Nanobody mutations against a Mortierella HPt domain-containing protein

The starting design was a nanobody that rested its CDR1 and CDR3 loops on a helical face of the target, an HPt domain-containing protein from an unclassified Mortierella. All structures and binding outcomes here were predicted computationally, and none was measured.

Target: MDDEDEFSKNLVHNYFEQAQSAFDDMDAAMSSSDLAALSRLGHFLKGSSAQLGVLKVKASCEKLQYYGQGKDAQGQHSHISNEEAEKQIRILLVQMRREYDEAESYLRDFYREESPLSQE

Starting nanobody: QVQLQESGGGLVQAGDSLRLSCTTSGSALIGRSMGWFRQAPGEEREFGASISDDGSTNYADSVKGRFTISRDNAKNTVYLQMNSLKAEDTAVYYCAAFGIVGGVGEDGVNYWGQGTQVTVSS

Numbering is sequential along each chain, with no antibody scheme. In CDR1, S27 and I30 lay against target E17, while R32 formed a salt bridge with target D25. In CDR3, I100 and V101 covered a patch made of target S21, A22, R40, L41 and F44. The binder's Y111 and the backbone of its I100 also hydrogen-bonded to target D25. Each candidate was made from, and compared with, the best design so far, called the reference.

Candidate 1 carried V101E and N110R. V101 had touched target R40, L41 and F44, and N110 had grazed target D25. It was predicted to bind more tightly and became the reference. E101 made a backbone hydrogen bond to target R40, and R110 formed a salt bridge with target D25. Both new charges complemented their neighbors, so either may have helped.

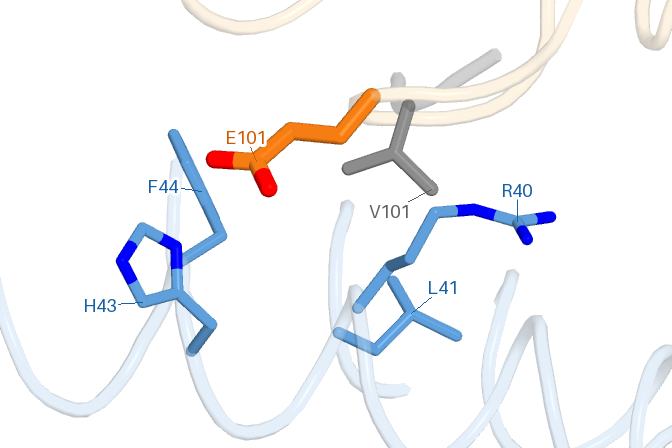
V101E beside target R40, L41 and F44, with the old side chain gray, the new one orange and target residues blue. The close-ups each come from a single predicted structure, whose polar contacts are dashed; some don't hold up in repeat predictions, and the text doesn't count them.

Candidate 2 combined I100T and E101Y. I100 had spanned the patch from target A22 to F44, and E101 had contacted target R40 and F44. The pair was computed to be strongly unfavorable. No reliable pose emerged, perhaps because polar threonine suited the patch poorly or tyrosine was too bulky.

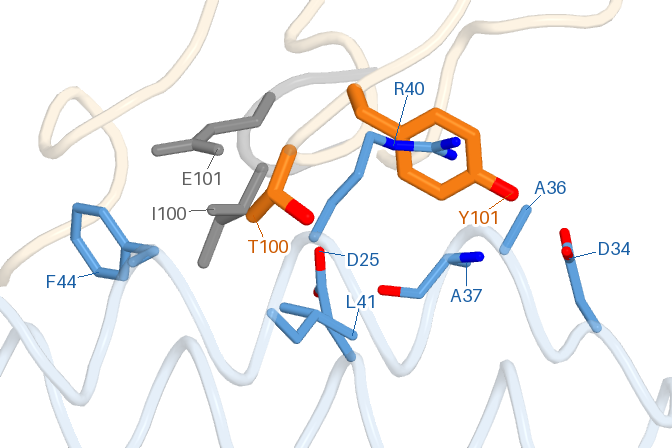
I100T and E101Y overlaid on the reference pose, near target D25, R40 and F44.

Candidate 3 replaced the same two patch-facing residues through I100N and E101Y. It was predicted to bind far worse and could not be placed with confidence. Burying an amide may have been costly, although the shared tyrosine could also explain both results.

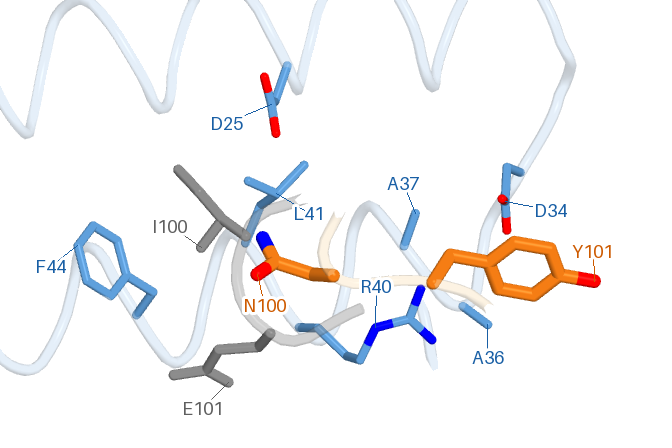
I100N and E101Y overlaid on the reference pose, near target R40, L41 and F44.

In candidate 4, S27K replaced a serine hydrogen-bonded to target E17, and I100V shortened the side chain on the patch. Predicted binding was tighter, and both mutations were kept. K27 found no steady partner, while V100 retained target S21, A22 and F44 and the backbone bond to D25. In this model E101 formed a salt bridge with target R40 and R110 lost its bridge to target D25, leaving no clear explanation for the gain.

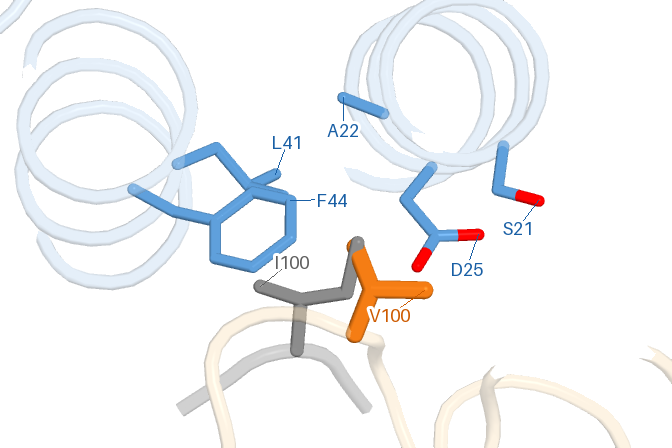
I100V among target S21, A22, D25 and F44.

Candidate 5 introduced E101Y and Y111E. E101 had paired with target R40, and Y111 had hydrogen-bonded to target D24 and D25 while leaning on A28. The mutations were computed to be highly unfavorable, with no dependable pose. Placing a carboxylate beside two aspartates probably compounded the loss of the salt bridge.

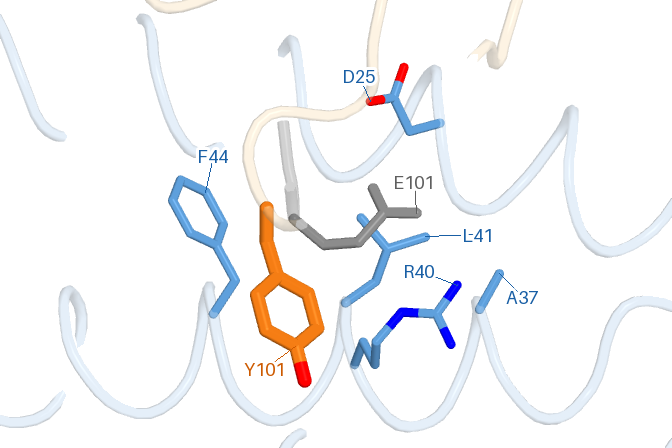
E101Y overlaid on the reference pose, near target R40 and L41.

Candidate 6 restored two starting residues with V100I and E101V, where V100 had touched target A22 and F44 and E101 had bridged to target R40. It was predicted to bind more weakly. The pose shifted: both new residues reached target L41 and R110 regained its bridge to target D25, but Y111 lost its bonds to the target backbone. The gains apparently did not repay those bonds and the R40 bridge.

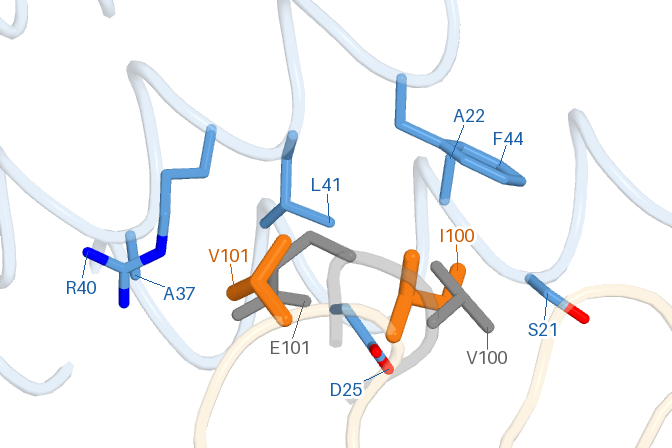
V100I and E101V against target A22, R40, L41 and F44.

Candidate 7 paired R110L with Y111K. R110 had rested on target A28, near the like charge of R40, and Y111 had bonded to target D24 and D25. Predicted binding was much worse, and no convincing pose formed. Lysine might seem suited to aspartates, but it may have been unable to replace tyrosine's ring and hydroxyl.

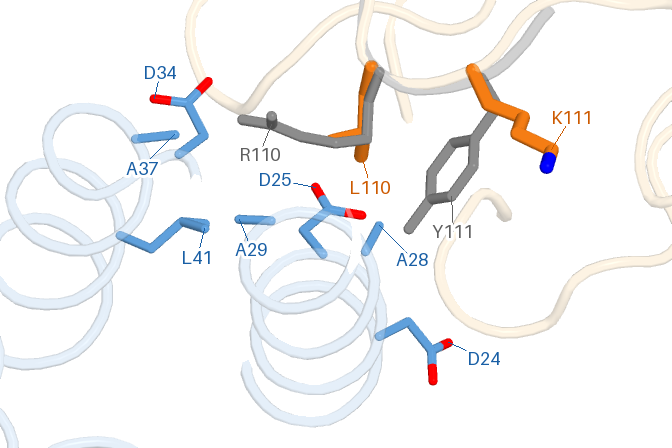
R110L and Y111K overlaid on the reference pose, near target D24, D25 and A28.

Candidate 8 made two conservative mutations, E101Q at the salt bridge to target R40 and R110K beside target A28. It was predicted to bind far more weakly. Its placement was uncertain, and the loss of glutamate's charge or arginine's broad guanidinium group could have been responsible.

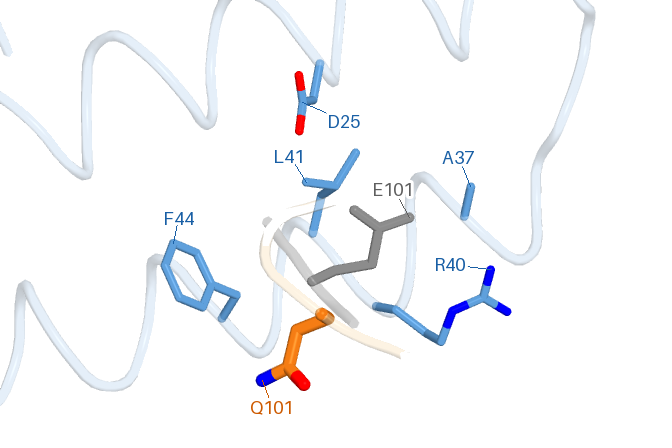
E101Q overlaid on the reference pose, near target D25 and R40.

Candidate 9 carried R32S and G99K. R32 had formed a salt bridge with target D25, which G99 only brushed. The combination was computed to be very unfavorable and gave no trustworthy pose. Serine could not keep the bridge, and lysine may not have fitted where glycine sat.

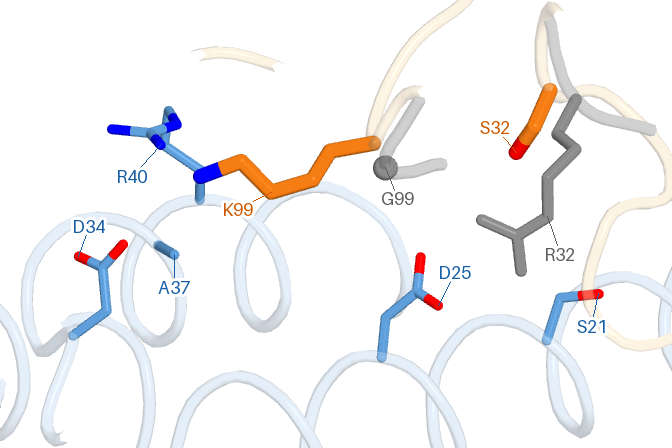
R32S and G99K overlaid on the reference pose, near target S21 and D25.

In candidate 10, G99T and Y111D changed the glycine skimming target D25 and the tyrosine bonded to it. Binding was predicted to be far worse, with no settled pose. Repulsion from target D24 and D25 was a plausible cause, as was crowding at binder position 99.

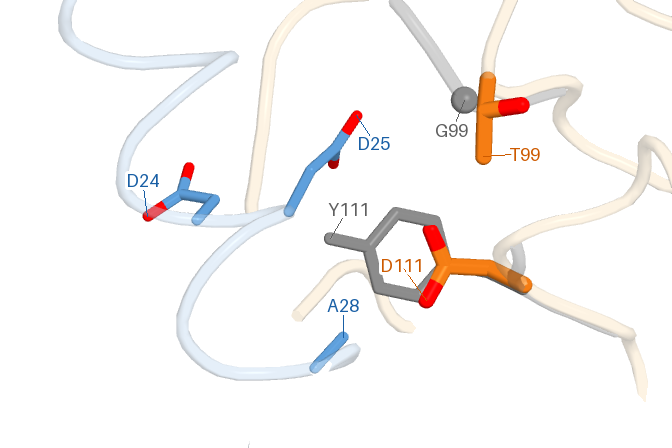
G99T and Y111D overlaid on the reference pose, near target D24, D25 and A28.

Candidate 11 combined V100M, on target S21, A22 and F44, with Y111H, beside target D24, D25 and A28. It was predicted to bind much more weakly. M100 lost target A22, H111 kept only a hydrogen bond to target D25, and E101 lost its salt bridge. These losses seemingly outweighed a new bridge from K27 to target E17.

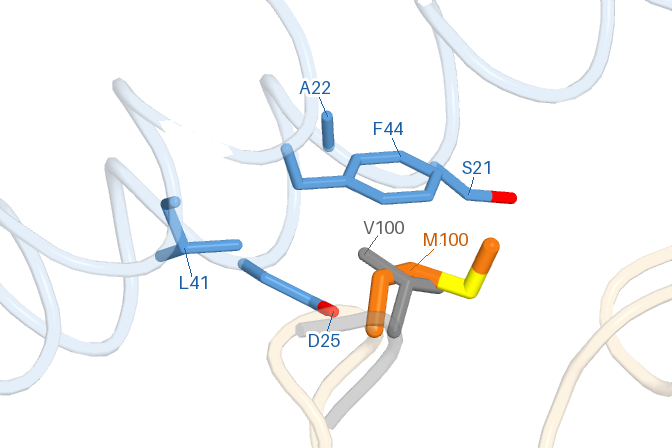
V100M beside target S21, A22 and F44.

Candidate 12 introduced R32D and R110T, replacing arginines that had contacted target D25 and A28, respectively. The pair was computed to be strongly unfavorable, and no reliable complex emerged. The charge reversal probably turned attraction to target D25 into repulsion.

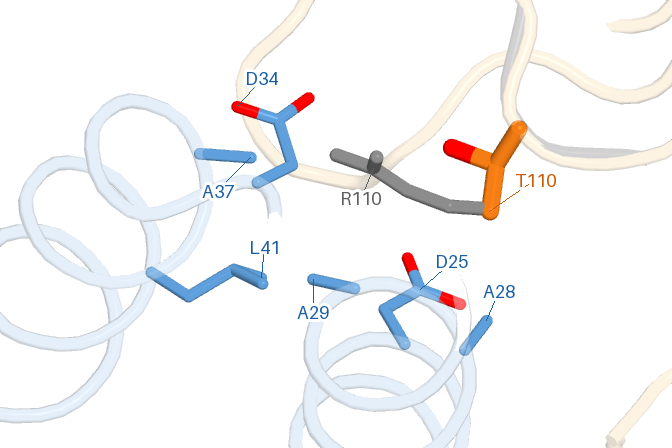
R110T overlaid on the reference pose, near target D25 and A28.

Candidate 13 joined R110T to Y111F. Both old residues had touched target A28, and the tyrosine had bonded to target D24 and D25. Predicted binding was far weaker, without a credible pose. Phenylalanine lacks the hydrogen-bonding hydroxyl, a likely cost that could not be separated from losing the arginine.

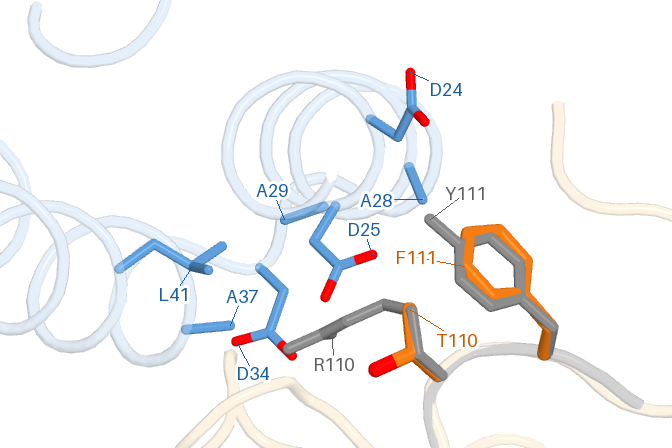
R110T and Y111F overlaid on the reference pose, near target D24, D25 and A28.

Candidate 14 carried K27T and I30K in CDR1. K27 had lacked a stable contact, and I30 had only grazed target E17 and S21. It was predicted to bind better and became the reference. T27 hydrogen-bonded to target D24 and K30 formed a salt bridge with target E17, so the gain probably came from giving these acidic residues partners.

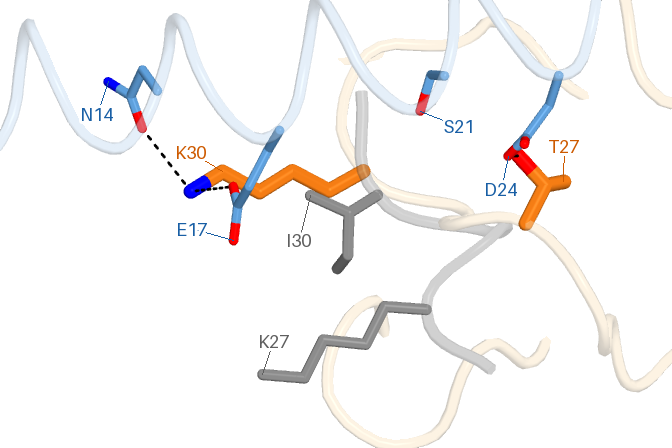
K27T and I30K beside target E17, S21 and D24.

Candidate 15 combined E101Y and R110M. E101 had bridged to target R40, and R110 had lain against target D25 and A28. The mutations were computed to be unfavorable. Y101 still touched target R40 and L41, and M110 touched target D25, suggesting that packing alone did not substitute for the charges.

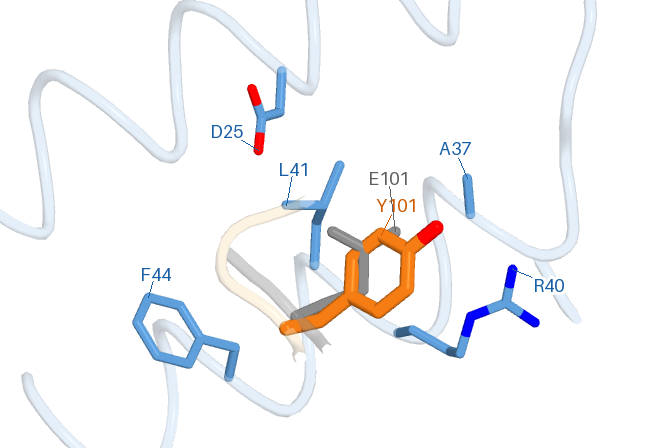
E101Y against target R40, L41 and F44.

Candidate 16 applied V100N and E101Y to the valine on target A22 and F44 and the glutamate paired with target R40. It was predicted to bind far worse and had no well-defined pose. It probably gave up hydrophobic packing and a salt bridge together.

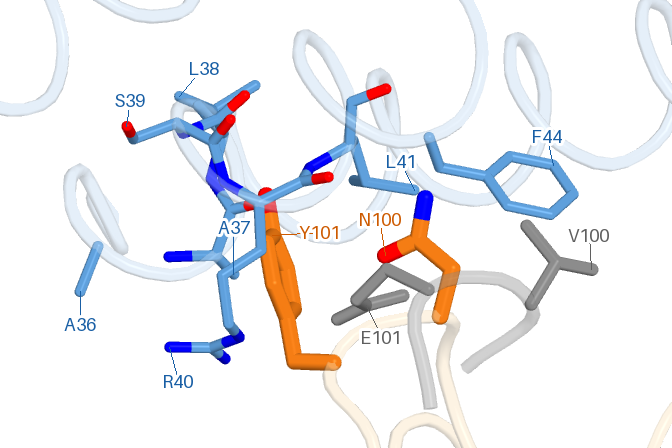
V100N and E101Y overlaid on the reference pose, near target R40, L41 and F44.

Candidate 17 carried D53S and V100I. D53, in CDR2, had made no lasting contact, and V100 had sat on target S21, A22 and F44. The pair was computed to be favorable and was kept. S53 stayed out of contact and I100 had the same partners as valine, but CDR1 gained contacts with target Q20 and S21. A slightly different seating, or less negative charge facing an acidic target, may have helped.

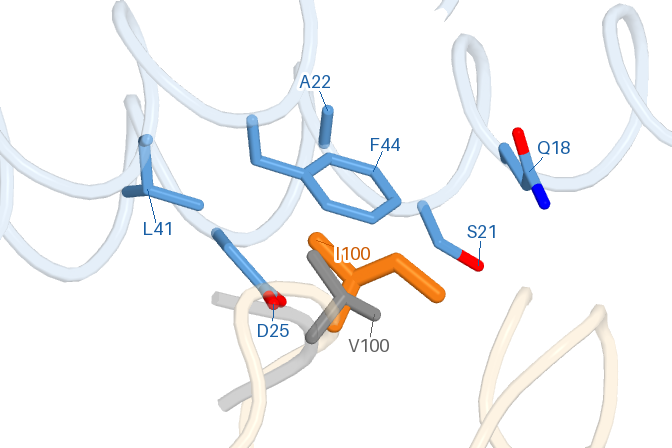
V100I among target S21, A22, D25 and F44.

Candidate 17 was the best design overall, with a confidently modelled interface, and it was predicted to bind far more tightly than the start. Its net mutations were S27T, I30K, D53S, V101E and N110R.

Final nanobody: QVQLQESGGGLVQAGDSLRLSCTTSGTALKGRSMGWFRQAPGEEREFGASISSDGSTNYADSVKGRFTISRDNAKNTVYLQMNSLKAEDTAVYYCAAFGIEGGVGEDGVRYWGQGTQVTVSS

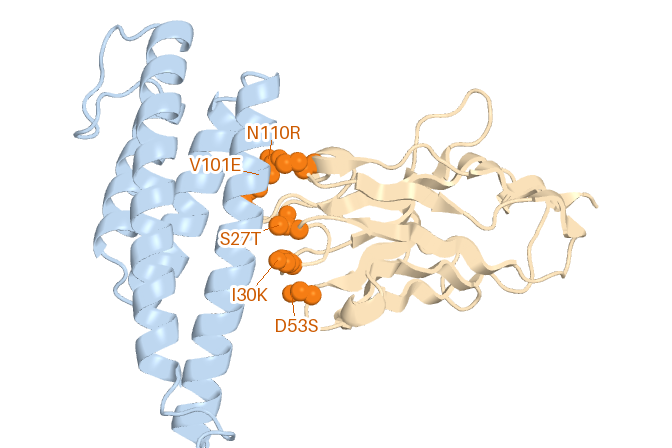
The final complex, with the target pale blue, the binder pale orange and side chains that differ from the start as orange spheres.

The predictions favored a binder that surrounded target D25 with R32, R110, the hydroxyl of Y111 and the backbone of residue 100. They favored isoleucine or valine at binder position 100 against target A22 and F44, with no clear winner between them, and glutamate at 101 facing target R40. In CDR1 they favored threonine at 27 and lysine at 30, along target E17, Q20, S21 and D24.

They disfavored candidates with polar residues or methionine at binder position 100, tyrosine at 101, a side chain at 99, acids at 32 or 111, or any tested replacement of R32, R110 or Y111. Because the mutations always came in pairs, each single-position preference remained an inference.